The target was a Bacillota protein annotated as a catalase, and the sequence used may be just one domain of it. The binder was a 116-residue nanobody, numbered sequentially along its chain rather than by an antibody scheme.

Target sequence: MLKKLFGHLRTITKHRHMVMSLCRKAGIGWQGLRHDLSKYSYTELKTGVKFYTGDRSPNSAERAQKGFSEAWMHHKGRNKHHYEYWYDLSKNTGGYAPVPMPVNYLLESFCDRIAACKVYQKDKYTDASPYKYFIEKHDGDAMHPESAALLSRWLLLLADRGEKAALKQIRGEYKAYKKEKKTAEKKLRRNQEN

Starting nanobody: QVQLQESGGGLVQAGGSLRLSCAASGNILIGSRIGWYRQAPGKEREFVAGILGGLTKYADSVKGRFTISRDNAKNTVYLQMNSLKPEDTAVYYCAARRYGLGLKYWGQGTQVTVSS

Computed backbone of the complex, before any changes:
């Protein structure tokens, strides 16, 4: 019991620290500080300890046993860096459909995917691992097409150029995008006032 | 600053082919909706073809004759125009809708003239 608790706490804390570091380098450092704090909640800790193995996500182990993960359902509803959060009613489909993720949360998702691969793959991790995993799981099929296209580009950039070069380029792109967004918002306000 | 530069226009005989290119500054093409539009003299600008990731869309008047594609390494989008008709004569514009922004960015345009 205590050994699984400390093992699980070490794993989530190691993961969070990696995400914090990656997010800082990507230009979303403040946001990275808040990453996955819900994992310290009772609901998610309970599953994390019960299904702790050290080499796989406890949520995956819970899902394999129970057919679903209660901890995952709790987590996705509270963490905007998961695309499953970004669903809303759609007049075109008569049901729920994905909406575009805000770029800052998509960037956190990028950092989160790197950290997750490093924690669970360890010495088997390569800079191609996050892209390979994203494709193998077909995550892009459930995302809004614009979000999937942008995330795929960042994951391919990581695979092609390595982490340091990819983060430097993405930070510059994000900084330029934020400036671009401010300009676009000013133009839209002026058009509405006229 | 985002800039789009079209090239590949020119004069061609009916039944011929041209390939238009749209080169972008920075990496704006990936994750953005990119489209080709055209404007004939005295007419409104009209949609021709669009691409987002692997998804393509075409105006009915060009389906089967035109193909939109992209080269992520060159940050360039292409419009391959086959079986050209005089009705295809227009200034062709590349346009991009940047991810999450309400503004559309336009290139300067390239002239395509199809003679009988």
């Amino acid at each position: 019991m205590l050994k699984k608790l400390f093992g699980h706490l070490r794993t989530i804390t190691k993961h969070r620290h990696m995400v914090m570091s990656l997010c800082r380098k990507a230009g979303i450092g403040w946001q990275g500080l808040r990453h996955d704090l819900s994992k310290y909640s009772y609901t998610e800790l309970k599953t994390g300890v019960k299904f702790y193995t050290g080499d796989r996500s406890p949520n995956s182990a819970e899902r394999a046993q129970k057919g679903f993960s209660e901890a995952w359902m709790h987590h996705k509803g509270r963490n905007k860096h998961h695309y499953e959060y970004w669903y809303d009613l759609s007049k075109n489909t008569g049901g729920y459909a994905p909406v575009p993720m805000p770029v800052n949360y998509l960037l956190e998702s990028f950092c989160d995917r790197i950290a997750a691969c490093k924690v669970y793959q360890k010495d088997k991790y390569t800079d191609a691992s996050p892209y390979k995993y994203f494709i193998e799981k077909h995550d892009g099929d459930a995302m809004h097409p614009e979000s999937a296209a942008l995330l795929s580009r960042w994951l391919l950039l990581l695979a092609d150029r390595g982490e340091k070069a990819a983060l430097k380029q993405i930070r510059g792109e994000y900084k330029a995008y934020k400036k671009e967004k401010k300009t676009a918002e000013k133009k839209l306000r002026r058009n509405q006032e006229n | 600053q985002v800039q789009l530069q079209e090239s590949g226009g020119g004069l061609v005989q009916a039944g011929g082919s041209l390939r238009l290119s749209c080169a972008a500054s920075g990496n704006i093409l990936i994750g953005s909706r990119i489209g080709w539009y055209r404007q004939a003299p005295g007419k409104e600008r009209e949609f021709v073809a669009g691409i987002l990731g692997g998804l393509t869309k075409y105006a009915d008047s060009v389906k089967g004759r035109f193909t939109i594609s992209r080269d992520n390494a060159k940050n360039t989008v292409y419009l391959q125009m086959n079986s050209l008709k005089p009705e295809d004569t227009a200034v062709y514009y590349c346009a991009a809708r940047r991810y999450g922004l309400g503004l559309k960015y336009w290139g300067q345009g390239t002239q395509v003239t199809v003679s009988s």

The site was mostly helical. The starting nanobody met target residues P145 to R153 and Y177 to K187, along with V103 and the loop residues P100 and M101. All structures and binding outcomes here were computed, and none was measured. Each mutant was made from, and compared with, the best design so far, called the parent.

## Mutant 1: position 29

Changing L to N at position 29, in CDR1, left predicted binding essentially unchanged. L29 had no consistent contact, whereas N29 lay against target R153 and E173 and hydrogen bonded to R153 through its backbone. Binder I30 also gained target V103 and Y177, while binder L101 lost A184. The new contacts brought no net benefit, and the parent was kept.

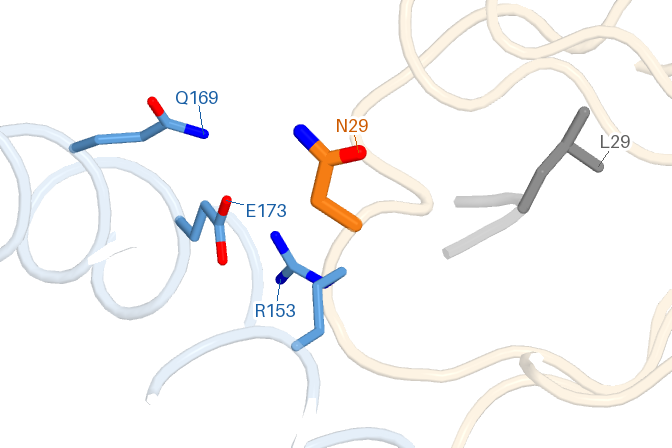
L to N at position 29 near target R153, Q169 and E173, with the old binder overlaid on the new pose, the old side chain gray, the new one orange and target residues blue. The close-ups each come from a single predicted structure, whose polar contacts are dashed; some don't hold up in repeat predictions, and the text doesn't count them.

## Mutant 2: position 99

Mutating Y to F at position 99, in CDR3, reduced predicted binding. Y99 had nestled among target P100, V103, E146, S147 and L150. Its side chain hydrogen bonded to target S147 and the M101 backbone, and its own backbone bonded to Y177. The mutant could not be docked reliably. F lacks only the hydroxyl, so that group probably helped fix the ring in place.

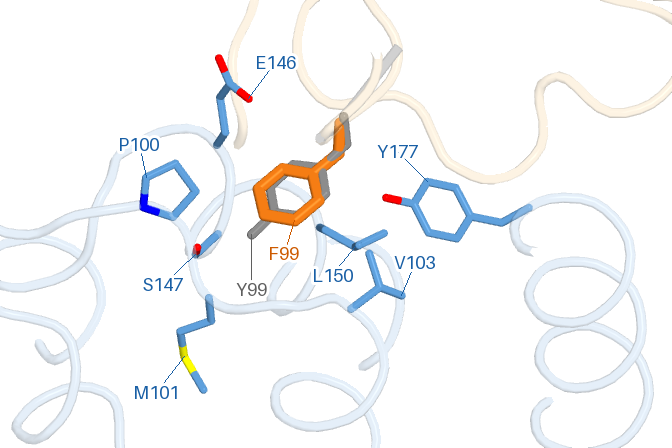
Y to F at position 99, with target M101, V103, S147 and L150.

## Mutant 3: positions 99 and 101

Y to F at position 99 together with L to R at position 101 had a negative predicted effect. Binder L101, also in CDR3, had rested on target Y177, E180, K181 and A184. No dependable pose emerged, and since F99 was already harmful alone, the arginine could not be judged separately.

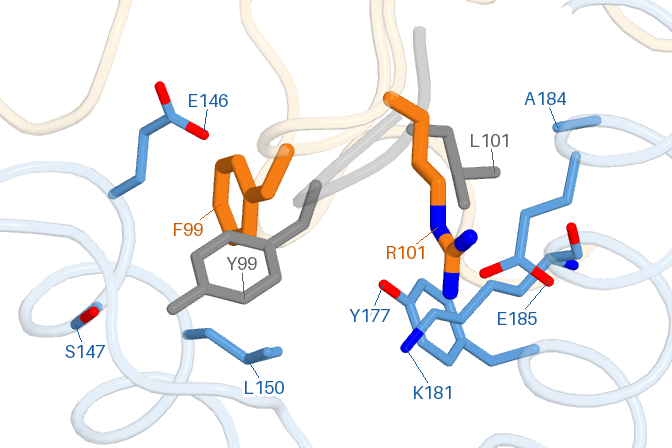
Y to F at position 99 and L to R at position 101, overlaid on the earlier pose near target S147, L150, Y177 and K181.

## Mutant 4: positions 33 and 52

With R to S at position 33 in CDR1 and L to M at position 52 in CDR2, predicted affinity fell. R33 had formed a salt bridge with target E146, and L52 had leaned on P145 and E146. Serine cannot keep that charge pair and methionine is more flexible than leucine, so either could have been responsible. The mutant's placement was uncertain.

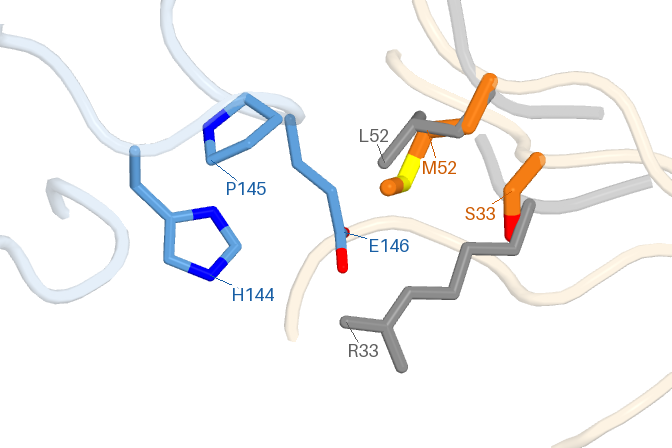
R to S at position 33 and L to M at position 52, beside target H144, P145 and E146.

## Mutant 5: position 30

The mutation I to V at position 30, in CDR1, made no real difference to predicted binding. I30 had touched target R153, and V30 touched both R153 and L150. A slightly smaller branched hydrophobe apparently served equally well, and the parent stayed.

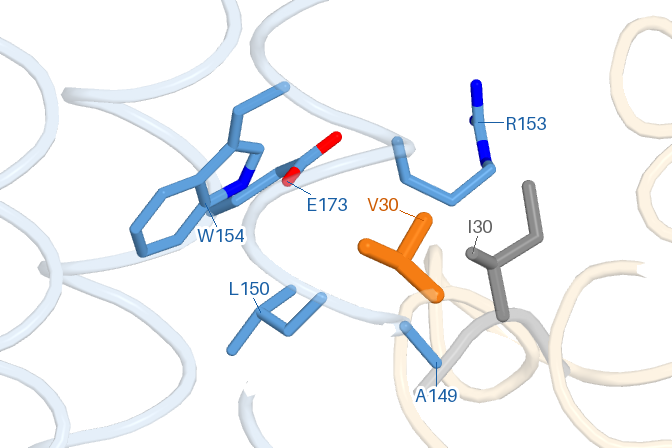
I to V at position 30, near target L150, R153 and W154.

## Mutant 6: position 52

L to I at position 52 was predicted to impair binding. Leucine had sat against target P145 and E146, but isoleucine gave no trustworthy pose. The two are the same size and branch at different carbons, which suggests that shape mattered here beyond hydrophobicity.

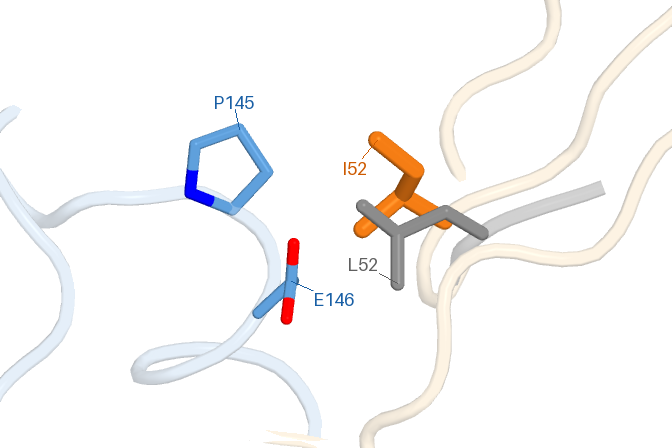
L to I at position 52, beside target P145 and E146.

## Mutant 7: positions 53 and 99

The mutant with G to Q at position 53 and Y to F at position 99 was expected to be a weaker binder. G53, in CDR2, had only grazed target A149, and the mutant's binding mode was unresolved. Losing the Y99 hydroxyl could account for this alone, leaving glutamine's effect unknown.

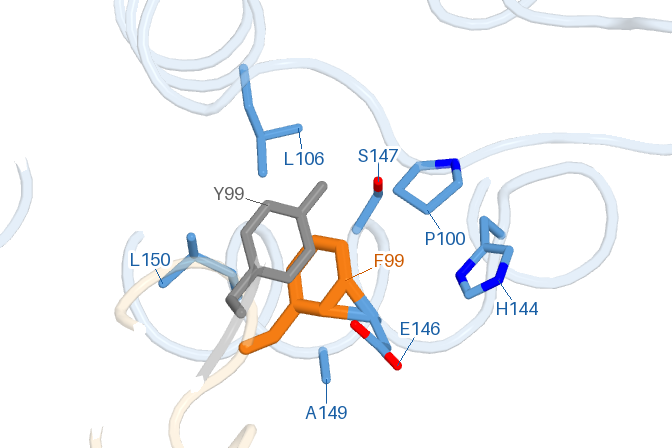
Y to F at position 99, with target P100, E146, S147 and L150.

## Mutant 8: position 101

Predicted binding was reduced by L to T at position 101. Leucine had covered target Y177, A184 and parts of E180 and K181, whose side chains offer greasy stems despite their charged tips. Shorter, more polar threonine probably covered this patch poorly, although no reliable pose was available to confirm that.

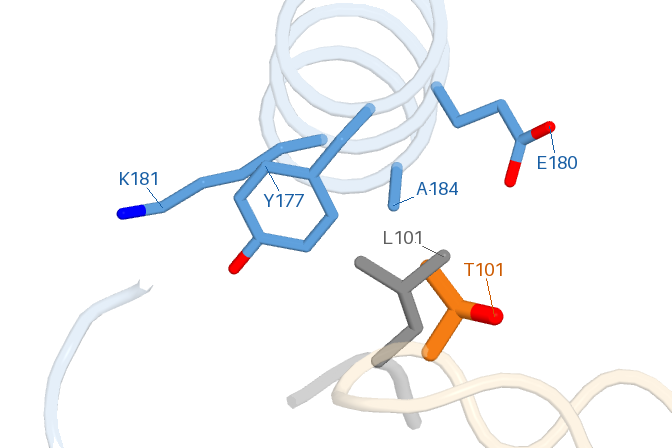
L to T at position 101, with target Y177, E180, K181 and A184.

## Mutant 9: position 98

Changing R to S at position 98, in CDR3, improved predicted binding. R98 had lain against target E180 in a salt bridge, while S98 only brushed E146 and E180. The nanobody shifted, bringing its L29 onto target L150, E173 and Y177 and taking its L101 off A184. Exposed salt bridges often contribute little, and the new seating may have been worth more. This mutant became the parent.

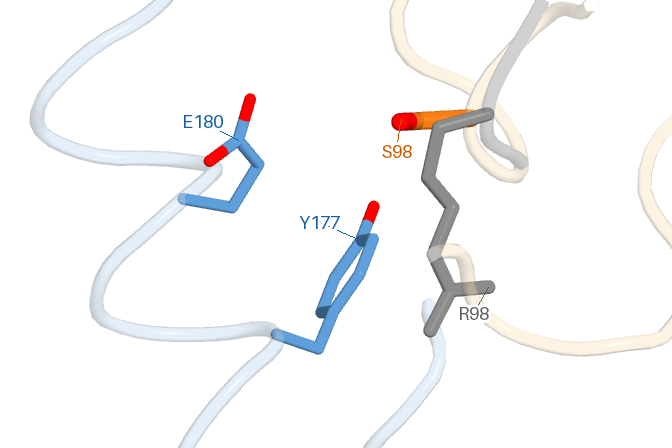
R to S at position 98, near target Y177 and E180.

## Mutant 10: position 99

Y to H at position 99 made predicted affinity fall sharply. In the new parent, Y99 still hydrogen bonded to target M101, S147 and Y177 and lay against V103 and L150. H99 could not be placed with confidence. Histidine can hydrogen bond, but it probably lacked the reach and hydrophobic surface to replace tyrosine.

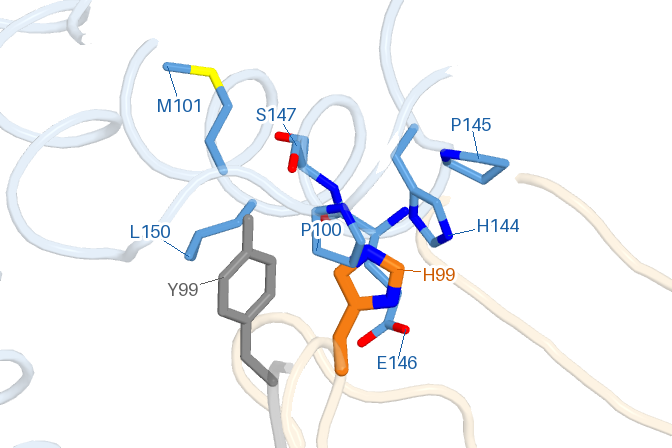
Y to H at position 99, overlaid on the earlier pose with target M101, E146, S147 and L150.

## Mutant 11: position 31

G to L at position 31, in CDR1, had a positive predicted effect. G31 had skimmed target E146, A149 and L150, yet L31 made no lasting contact, so direct packing did not explain the gain. Meanwhile, binder I30 took over target L150, E173 and Y177 from L29. Replacing a flexible glycine may have favored this loop arrangement. L31 was carried forward alongside S98.

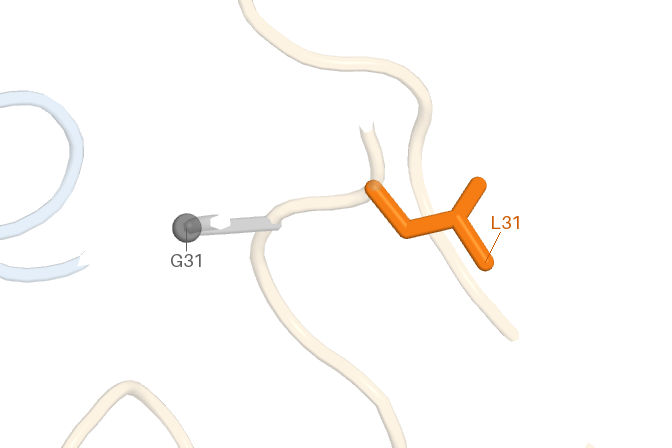
G to L at position 31, with the old binder overlaid on the new pose and no target residue close enough to draw.

## Mutant 12: position 99

Mutating Y to L at position 99 greatly reduced predicted binding. Tyrosine had combined packing against target V103 and L150 with side-chain hydrogen bonds to S147 and M101. Leucine offered neither a ring nor a polar tip, and no credible pose was found. Hydrophobicity alone seemed insufficient.

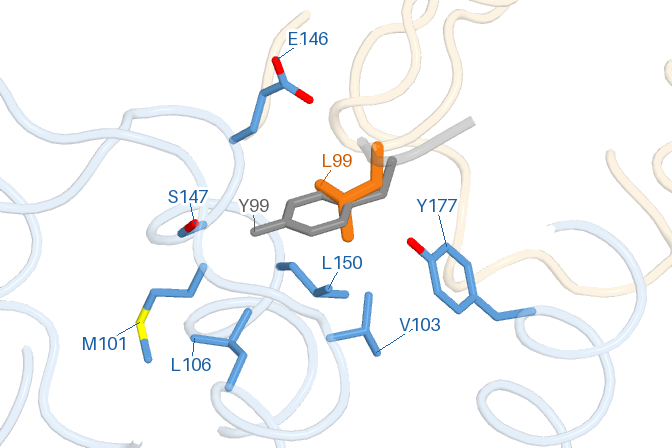
Y to L at position 99, overlaid on the earlier pose with target M101, V103, S147 and L150.

## Mutant 13: positions 54 and 98

With G to D at position 54 and S to F at position 98, predicted affinity rose. Position 54, in CDR2, had no regular contact before or after. S98 had hydrogen bonded to target E180 in this parent, whereas F98 spread across Y177, E180, K181 and A184, replacing binder L101 on the first three. Binder G100 added a backbone hydrogen bond to E146, I30 reached target V103, and Y99 reached target P100.

A broad ring would plausibly suit that helical face, but neither mutation was tried alone, so the credit could not be divided. Both entered the parent.

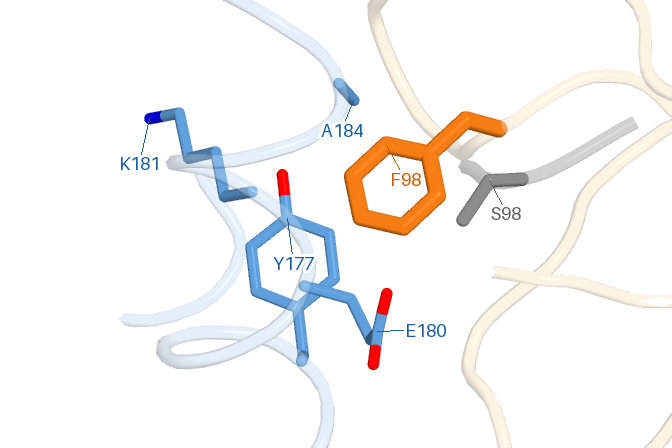
S to F at position 98, with target Y177, E180, K181 and A184.

## Mutant 14: position 99

The mutant with Y to W at position 99 was expected to be a much weaker binder. W99 kept target V103, E146 and L150 and the backbone bond to Y177, but lost the hydrogen bonds to S147 and M101. The pose moved, and binder I30 came off target V103 and L150. The larger ring apparently could not reproduce tyrosine's fit and polar geometry.

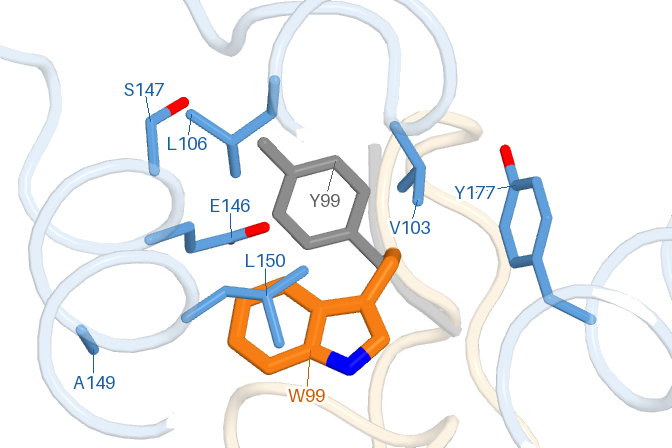
Y to W at position 99, among target V103, E146, S147, L150 and Y177.

## Mutant 15: position 53

For G to A at position 53, the predicted effect was negative. Alanine pressed on target A149, which glycine had only grazed. However, binder I30 lost target V103, framework N72 lost R153, and Y99 lost its backbone bond to Y177. Even a methyl group may have been enough to nudge the nanobody out of position.

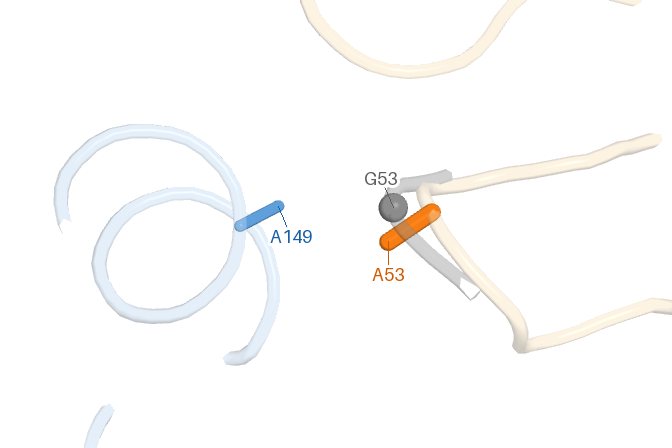
G to A at position 53, beside target A149.

## Mutant 16: position 98

F to D at position 98 was predicted to impair binding severely. Of the four target residues under F98, D98 kept only Y177. Binder L101 moved back onto Y177 and K181 but left L188, and binder L103 lost A184. Aspartate probably suffered both from covering less surface and from bringing negative charge near target E180.

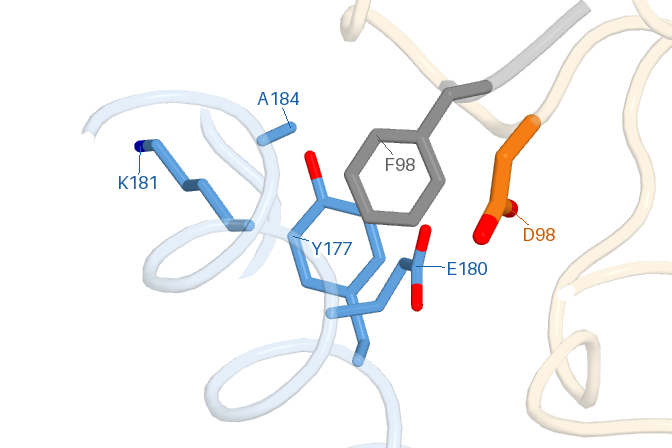
F to D at position 98, with target Y177, E180, K181 and A184.

## Mutant 17: positions 52 and 102

Combining L to F at position 52 with G to T at position 102 reduced predicted binding. F52 kept target E146 and A149 but traded P145 for L150. In CDR3, G102 had lightly touched target L188, while T102 had no stable contact. CDR1 also rearranged, with I30 leaving target V103 and L150 for R153, and L31 meeting L150 and Y177. Either the bulkier ring or the loss of glycine could have caused the decline.

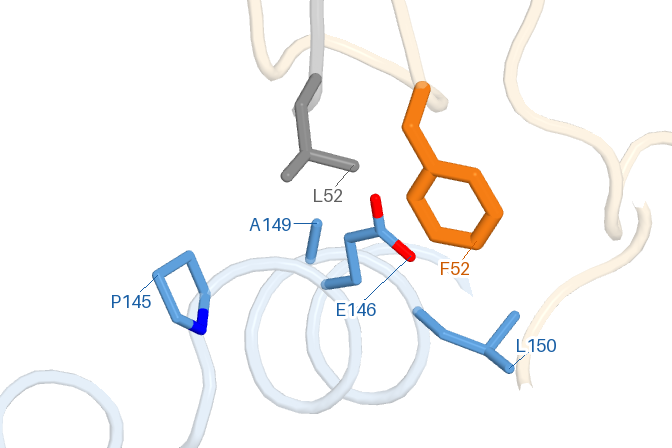
L to F at position 52, with target P145, E146, A149 and L150.

## The best design and what the target wants

Mutant 13 was the best overall. Relative to the start, it carried G to L at position 31, G to D at position 54 and R to F at position 98. Its predicted binding was greatly improved, with moderate confidence in the modelled interface.

Final nanobody: QVQLQESGGGLVQAGGSLRLSCAASGNILILSRIGWYRQAPGKEREFVAGILGDLTKYADSVKGRFTISRDNAKNTVYLQMNSLKPEDTAVYYCAARFYGLGLKYWGQGTQVTVSS

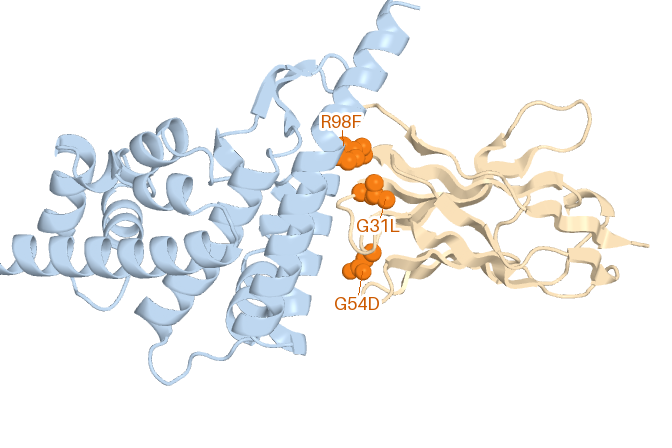
The whole final complex, with the target pale blue, the binder pale orange and side chains that differ from the start as orange spheres.

Above all, the predictions favored tyrosine at binder position 99, with its ring against target V103 and L150 and its hydroxyl reaching S147 and the M101 backbone. They also favored hydrophobic cover along the target helix from Y177 to L188, supplied by binder F98, L101 and L103. In CDR1, branched hydrophobic I30 bridged target V103, L150, E173 and Y177, with L31 perhaps shaping the loop. Binder L52 and G53 suited the surface around target P145 and A149, while binder S32 and the G100 backbone hydrogen bonded to E146. The contribution of D54 remained unknown.

The predictions argued against F, H, L or W at binder position 99, aspartate at 98, isoleucine at 52, even a small side chain at 53, and threonine at 101 in the starting pose. Although the site carried many charges, they favored close-fitting hydrophobic side chains and well-placed hydrogen bonds over keeping the salt bridge to target E180.